The target was the BON domain-containing protein of Salinibacterium hongtaonis: MIDRGVERDSIVTSPLFEIVIKGTLSDPVAALLEGFRVTEVASGWTHLVGPIPDQARLQGILSVFSYLNIELVSVNPVTHP

The starting antibody Fv had a heavy chain (HC) and a light chain (LC), each numbered sequentially: VH: EVQLQQSGAELVKPGASVKLSCTASGFTNIFYFMHWVKQRPEQGLEWIGRIFLPDGDTKYDPKFQGKATITADTSSNTAYLQLSSLTSEDTAVYYCARSPLMAYWGQGTTLTVSS VL: DIVLTQSQKFMSTSVGDRVSVTCKASQNIGDKLAWYQQKPGQSPKALIYSADWRISGVPDRFTGSGSGTDFTLTISNVQSEDLAEYFCQQNYSTPWTFGGGTKLEIK

Modelled complex:
Amino acid sequence: MIDRGVERDSIVTSPLFEIVIKGTLSDPVAALLEGFRVTEVASGWTHLVGPIPDQARLQGILSVFSYLNIELVSVNPVTHP
Amino acid sequence: EVQLQQSGAELVKPGASVKLSCTASGFTNIFYFMHWVKQRPEQGLEWIGRIFLPDGDTKYDPKFQGKATITADTSSNTAYLQLSSLTSEDTAVYYCARSPLMAYWGQGTTLTVSS
Amino acid sequence: DIVLTQSQKFMSTSVGDRVSVTCKASQNIGDKLAWYQQKPGQSPKALIYSADWRISGVPDRFTGSGSGTDFTLTISNVQSEDLAEYFCQQNYSTPWTFGGGTKLEIK
Repeated sequence: MIDRGVERDSIVTSPLFEIVIKGTLSDPVAALLEGFRVTEVASGWTHLVGPIPDQARLQGILSVFSYLNIELVSVNPVTHP
Repeated sequence: EVQLQQSGAELVKPGASVKLSCTASGFTNIFYFMHWVKQRPEQGLEWIGRIFLPDGDTKYDPKFQGKATITADTSSNTAYLQLSSLTSEDTAVYYCARSPLMAYWGQGTTLTVSS
Repeated sequence: DIVLTQSQKFMSTSVGDRVSVTCKASQNIGDKLAWYQQKPGQSPKALIYSADWRISGVPDRFTGSGSGTDFTLTISNVQSEDLAEYFCQQNYSTPWTFGGGTKLEIK
């Protein structure tokens, strides 16, 4: 059995995040955001939801956005306190 | 922290119109969708439609076309649901719910249509 | 319109039990199915997105499963506060639609 931290976090307590970007989800971005789902699109803005189990994953996603000049509008946890 | 505050209960006569409101707080950006949902006693939930706050882009369930009009005031983070030509079938609790999908729900507004 | 059928309108269980609420879609909707809980006198609360993505703050005894047309919300180790109505909802295509609901009673 391969024991990967992401899979274990996803099973137990992987938190969900909303990501909003300006533009459409391109094939390179979609490949890097495996596990995210487009929830809504309007007027050239794309809203996504998916699990981000740790800070390394978050930093990886942000680095990709920066490298590809994707205009990131927001990244917020989805929680009900 | 995110809160959706809806306007108070309404008692209206058949044939009138009403405008319900929903104000979002706890977020600073305006790039979200506000959805409206109808719930009747002993009936389930019905999605009415939604609006994209920045530009007012809307989608409706076809069965609410002509009955419901969804608008927004971006400067106040407020969405509105206007219901026209009210009948007893419009008596319900109306919820607003905010993206992602319907993660955050308002407290509901009870609308009663009675003569 | 995509019809979601929750065949059990009422279910009765006891604290500590495991219960499963089912939802069947009239067409393949992939994993675009959410679950909501509505306690008496309260607004709905989102529990699960994308069939099995539990929202932060939702107890881990709530699990979602399924894809395509058949979906299940499972509540293990049921607690008295789980007394509520449970709805499935699809976001595959507009209009978004809800299941008819399943009322869970705790003996």

All structures and binding effects here are model predictions, and experiments might show otherwise.

The first round put phenylalanine in place of LC Trp53, in CDR-L2, and the variant performed on a par with its parent, the starting design, in silico. The smaller ring still lay against target Leu16, Arg37, Gly50 and Pro51 but gave up Gly35, Phe36 and Val49, suggesting that the indole's extra reach added little. Tryptophan stayed.

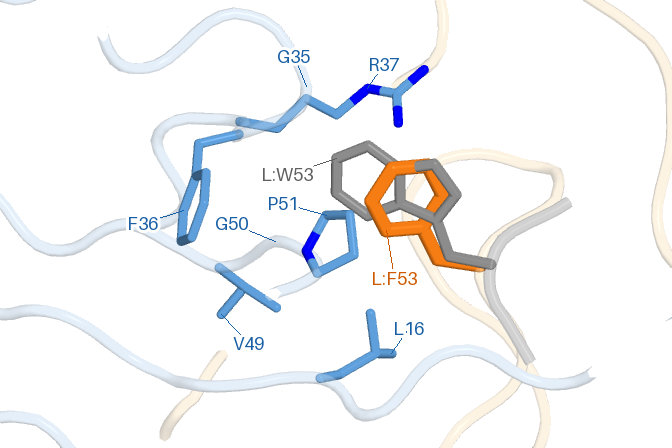
Phenylalanine (orange) in place of LC Trp53 (gray), with target residues including Leu16, Arg37 and Pro51 in blue. Here and below, any dashes link polar atoms that lie close in one sampled model; the discussion ignores those that don't recur across predictions.

Histidine in place of HC Ser99, in CDR-H3, underperformed the parent in silico. Serine had only grazed target Glu18, Glu40 and His47. An imidazole may have been too bulky there, but the variant could not be placed reliably on the target, and it was dropped.

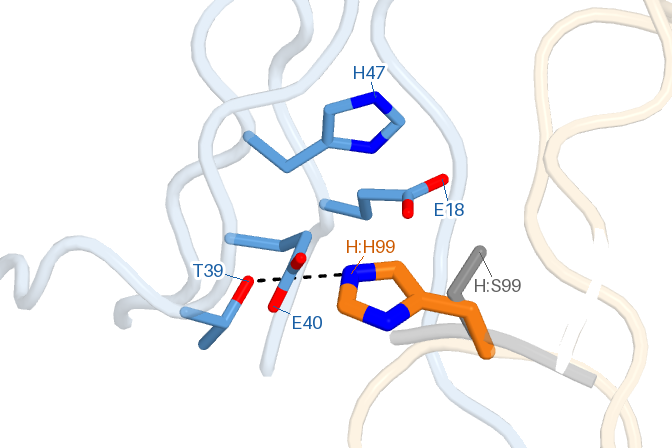
Histidine in place of HC Ser99, with target Glu18, Glu40 and His47.

With threonine in place of LC Ser50, in CDR-L2, the design outperformed the parent in silico. Both residues merely brushed target Arg37, so local contacts did not explain the gain. Elsewhere, HC Tyr104 acquired a hydrogen bond to the backbone of target Thr79, which may have helped. This variant became the parent.

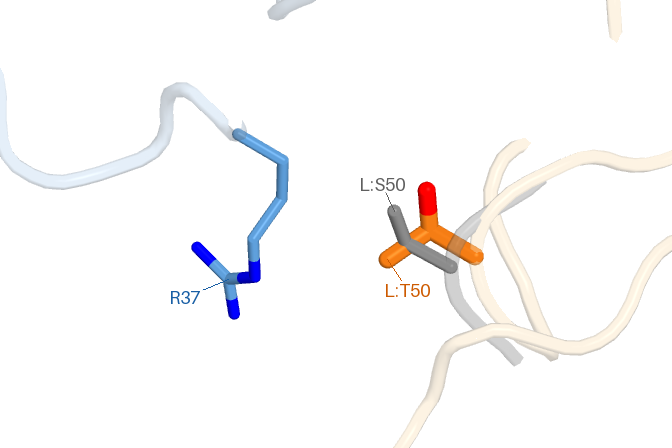
Threonine in place of LC Ser50, beside target Arg37.

Round four tried arginine in place of LC Trp96, in CDR-L3, and roughly matched the parent in silico. Packing against target Glu40 became a salt bridge, and the binder shifted, with HC Phe31 leaving target Trp45 and Val73 and forming a backbone hydrogen bond to Asn76. Gains and losses apparently cancelled, and tryptophan was retained.

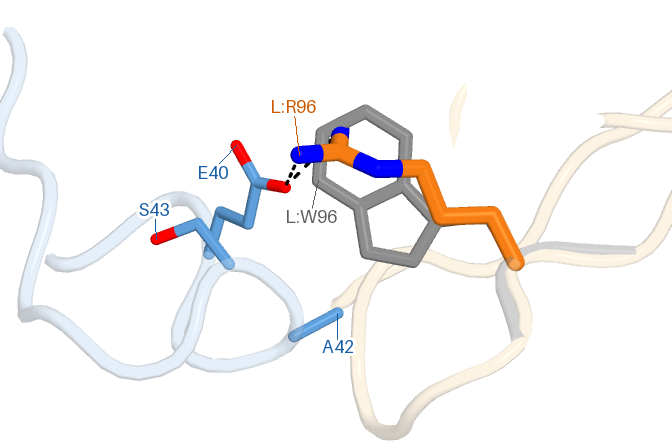
Arginine in place of LC Trp96 near target Glu40, Ala42 and Ser43, with the old binder overlaid on the new pose.

The next round combined leucine in place of HC Phe52 (CDR-H2) with glutamate in place of LC Asp52 and alanine in place of LC Ser56 (both CDR-L2). It greatly underperformed in silico and was discarded. Phe52 had rested on target Ala42, Ser43 and Trp45, Asp52 had lacked a steady partner, and Ser56 had shared a main-chain hydrogen bond with target His80. Losing the aromatic ring was a plausible cause, but no dependable pose emerged and no substitution was isolated.

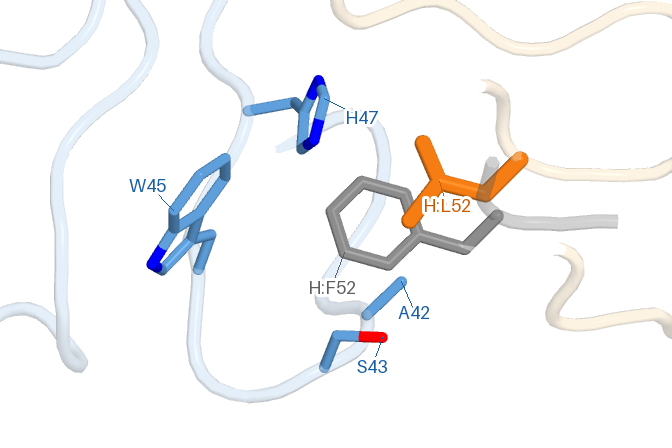
Leucine in place of HC Phe52, with target Ala42, Ser43 and Trp45.

Isoleucine in place of HC Ser99 underperformed the parent by a wide margin in silico. No credible binding arrangement remained, perhaps because a branched hydrocarbon fitted poorly beside the polar target residues Glu18, Glu40 and His47. Serine was kept.

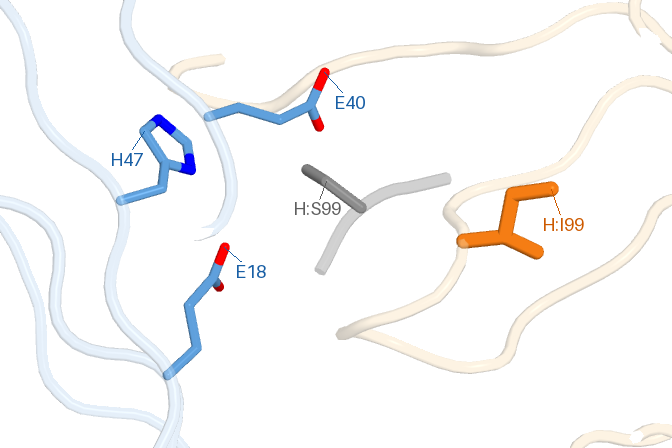
Isoleucine in place of HC Ser99, overlaid on the earlier pose beside target Glu18, Glu40 and His47.

In round seven, phenylalanine in place of HC Tyr104, in CDR-H3, severely underperformed in silico. Tyrosine had hydrogen-bonded to the backbone of target Thr79, whereas the variant's placement was uncertain. Because only a hydroxyl group was removed, that bond was probably an important anchor. The parent stood.

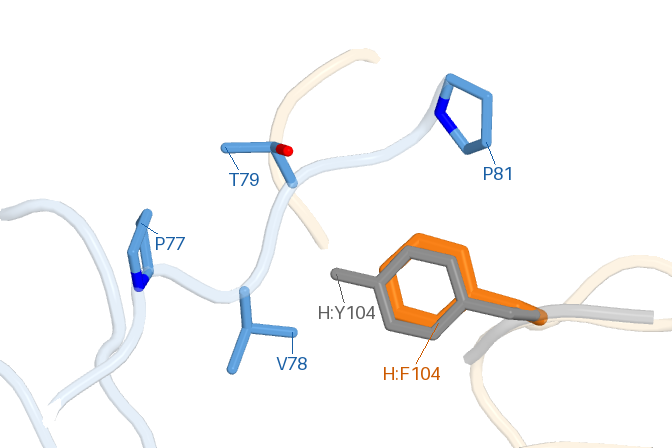
Phenylalanine in place of HC Tyr104, with target Val78, Thr79 and Pro81.

Glutamate in place of HC Asp55 (CDR-H2) then came with tyrosine in place of HC Arg98 and glycine in place of HC Tyr104 (both CDR-H3). In silico, the combination heavily underperformed and was set aside. Asp55 had hydrogen-bonded to target Ser43, Arg98 had skimmed Glu18, and the new contacts could not be established. Given the previous round, losing Tyr104 might have sufficed, although the other substitutions could have contributed.

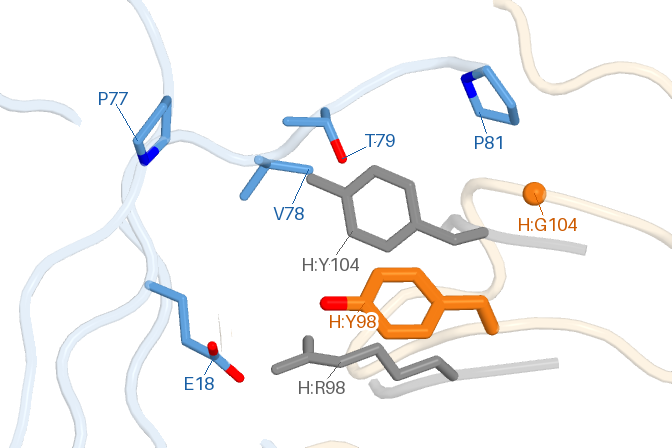
Glycine in place of HC Tyr104 and tyrosine in place of HC Arg98, with target Glu18, Thr79 and Pro81.

A variant with aspartate in place of HC Tyr32, in CDR-H1, sharply underperformed in silico and was not kept. Tyrosine's faint contact with target His47 hardly explained why the pose became unreliable. The ring may have supported the binder's loops, or the new carboxylate may have been repelled by target Glu18.

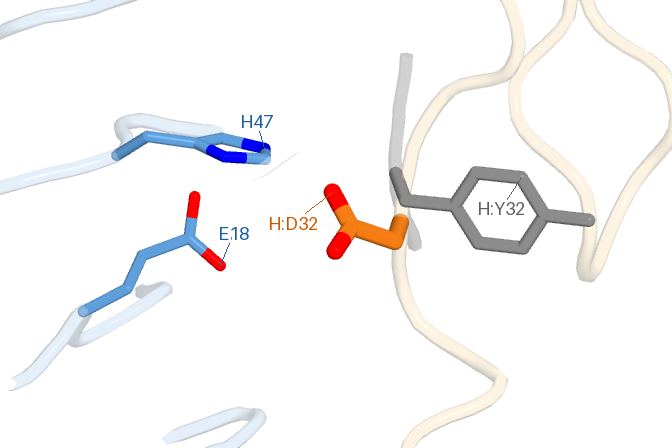
Aspartate in place of HC Tyr32, with target Glu18 and His47.

Round ten introduced arginine in place of LC Ser56, which underperformed the parent in silico. The main-chain hydrogen bond with target His80 survived, and the longer side chain added packing against Pro15. These contacts did not account for the decline, and serine remained.

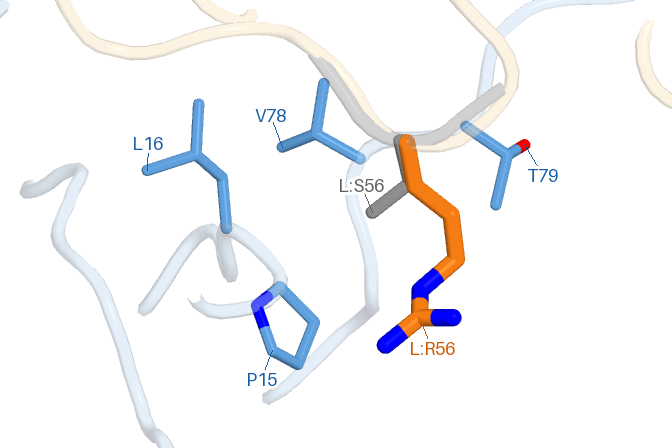
Arginine in place of LC Ser56, with target Pro15, Leu16 and Thr79.

Phenylalanine in place of HC Ala103, in CDR-H3, left performance essentially unchanged in silico. The ring packed against target Val78, which alanine had scarcely reached, and HC Thr28 gained a hydrogen bond to target Asn76. Losses elsewhere, including the hydrogen bond from HC His35 to target Glu40, may have offset this. The parent was retained.

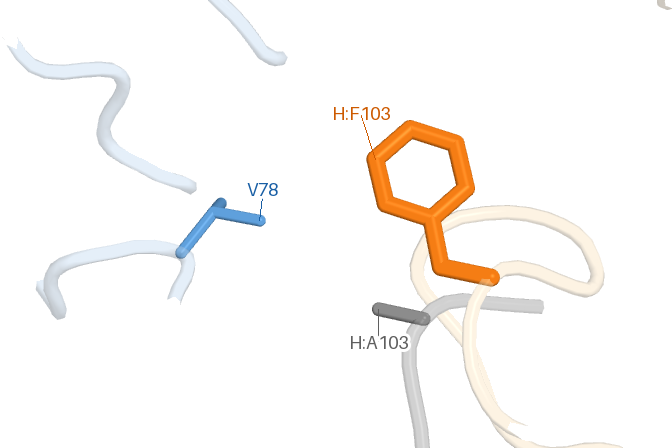
Phenylalanine in place of HC Ala103, beside target Val78.

With glycine in place of HC Ser99, the design greatly underperformed in silico and was rejected. It had no well-defined pose, and crowding near target Glu18, Glu40 and His47 could not explain the effect of removing a side chain. Together, the substitutions here suggested that serine's small, polar side chain helped to shape CDR-H3, which larger residues distorted and glycine loosened.

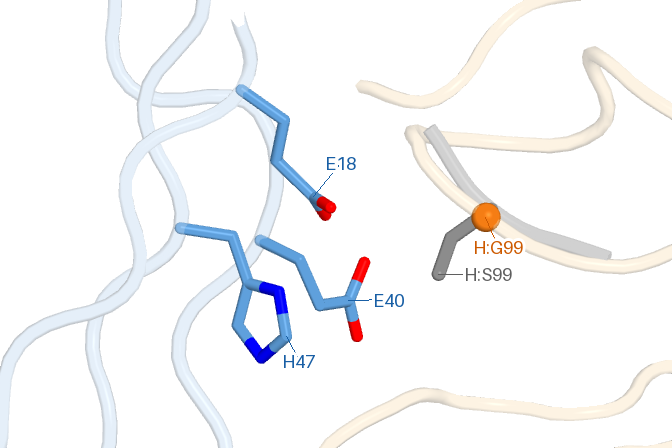
Glycine in place of HC Ser99, with target Glu18, Glu40 and His47.

In round thirteen, tyrosine in place of HC Phe52 outperformed the parent in silico. The ring kept its contacts with target Ala42, Ser43 and Trp45 while adding packing and a hydrogen bond to His47. Supplying a polar partner without sacrificing aromatic surface probably outweighed the loss of the bond between HC His35 and target Glu40. The new parent carried HC Tyr52 and LC Thr50.

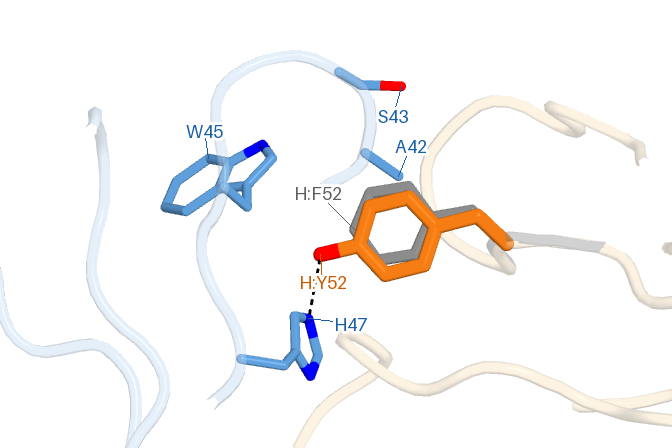
Tyrosine in place of HC Phe52, with target Ala42, Ser43, Trp45 and His47.

Next came aspartate in place of HC Phe33 (CDR-H1), proline in place of HC Arg50 (CDR-H2) and phenylalanine in place of LC Ile55 (CDR-L2). The variant underperformed drastically in silico and was dropped. Phe33 had covered target Glu40, Ala42 and His47, Arg50 had formed a salt bridge with Glu40, and Ile55 had lain along Val78 to His80. Repulsion from Glu40 or backbone strain from proline could have contributed, but with simultaneous changes and no trustworthy pose, the cause stayed open.

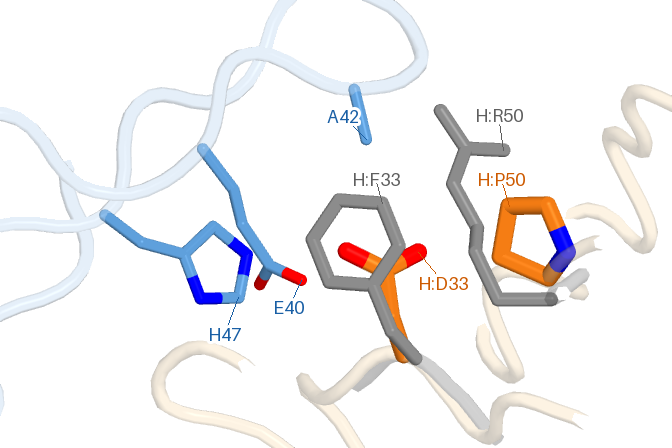
Aspartate in place of HC Phe33 and proline in place of HC Arg50, with target Glu40, Ala42 and His47.

Phenylalanine in place of LC Trp53, tried on the current parent, came out about level in silico. The ring retained only target Leu16, Val49 and Gly50, while target Arg37 gained a hydrogen bond from LC Thr50 and a salt bridge with LC Asp52. These may have compensated for reduced packing and the lost salt bridge between HC Arg50 and target Glu40. The substitution was not adopted in this round.

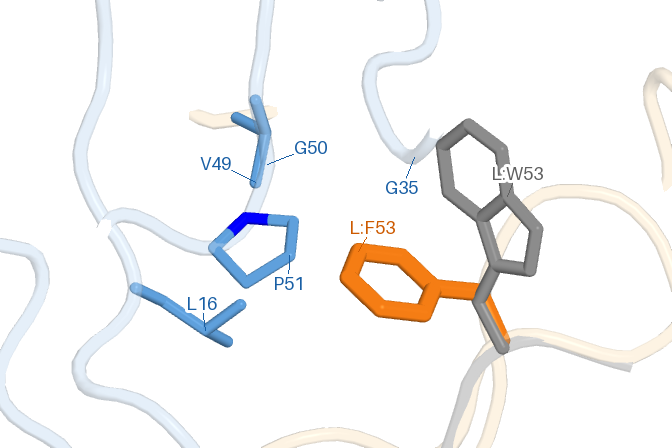
Phenylalanine in place of LC Trp53 near target Leu16, Val49 and Gly50, with the old binder overlaid on the new pose.

Round sixteen combined leucine in place of HC Ala103, serine in place of LC Thr50 and phenylalanine in place of LC Trp53. The result far outperformed the parent in silico and replaced it. Leucine packed against target Pro81, serine engaged Arg37 more closely than threonine had, and phenylalanine kept only Leu16. The binder shifted, bringing HC Val2 onto target Thr79 and letting HC Asn29 hydrogen-bond to Glu18 and rest on Asn76, while contacts including the HC Arg50 salt bridge disappeared. Since Phe53 alone had been neutral, the benefit may have come from a better overall fit, but no single substitution could be credited.

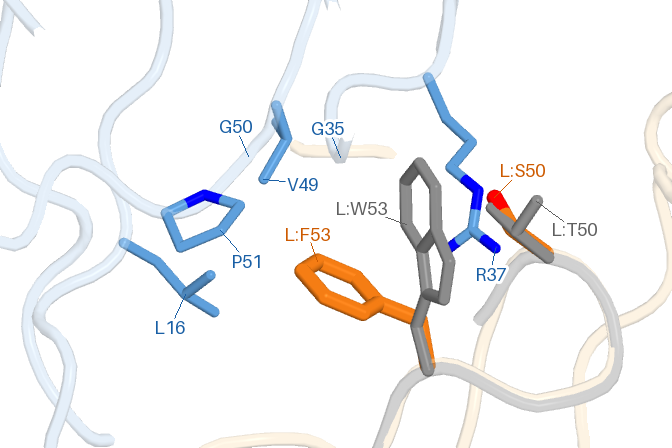
Phenylalanine in place of LC Trp53 and serine in place of LC Thr50 near target Leu16 and Arg37, with the old binder overlaid on the new pose.

Tyrosine in place of LC Ser50 performed much like the parent in silico. It still packed against target Arg37 and added a hydrogen bond to the backbone of Val38. However, LC Lys32 lost its own bond to that backbone and LC Asp52 lost its salt bridge with Arg37, an apparently even exchange. Serine stayed.

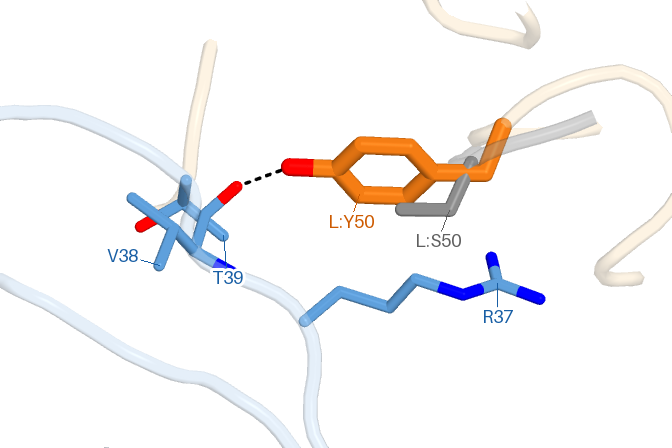
Tyrosine in place of LC Ser50, with target Arg37, Val38 and Thr39.

The best design, from round sixteen, far outperformed the starting Fv in silico and had a confidently predicted interface. It differed from the start by HC Tyr52, HC Leu103 and LC Phe53: VH: EVQLQQSGAELVKPGASVKLSCTASGFTNIFYFMHWVKQRPEQGLEWIGRIYLPDGDTKYDPKFQGKATITADTSSNTAYLQLSSLTSEDTAVYYCARSPLMLYWGQGTTLTVSS VL: DIVLTQSQKFMSTSVGDRVSVTCKASQNIGDKLAWYQQKPGQSPKALIYSADFRISGVPDRFTGSGSGTDFTLTISNVQSEDLAEYFCQQNYSTPWTFGGGTKLEIK

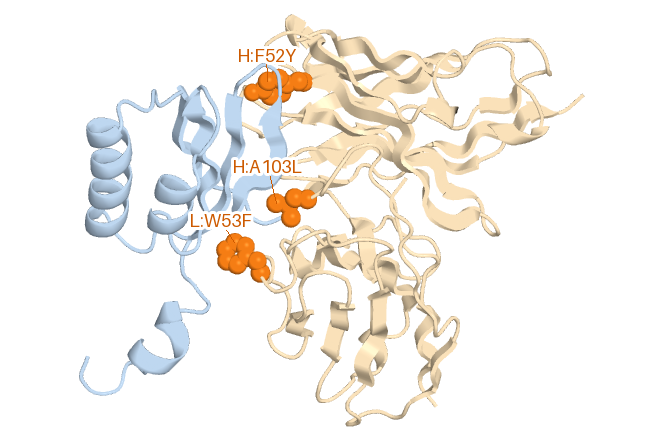
The final complex, with the target in pale blue, the binder in pale orange and side chains changed from the start as orange spheres.

Overall, the predictions favored aromatic and other hydrophobic side chains over the target's strands: HC Phe31 on Trp45 and Val73, HC Phe33 and Tyr52 around Ala42 and His47, HC Pro100 on Val49, and either phenylalanine or tryptophan at LC 53 on Leu16. The target's C-terminal loop was met by HC Leu103 at Pro81 and HC Tyr104 at Thr79. At both HC 52 and HC 104, hydrogen-bonding tyrosine was preferred to phenylalanine. Charged target residues had complementary partners, with LC Asp31 and Asp52 at Arg37, HC Asn29 at Glu18 and HC His35 at Glu40.

The predictions disfavored removing the HC Tyr104 hydroxyl, exchanging HC Ser99 for bulkier residues or glycine, and placing aspartate at HC 32 or arginine at LC 56. Added contacts did not by themselves improve predicted binding, and residues that scarcely met the target were not necessarily safe to replace.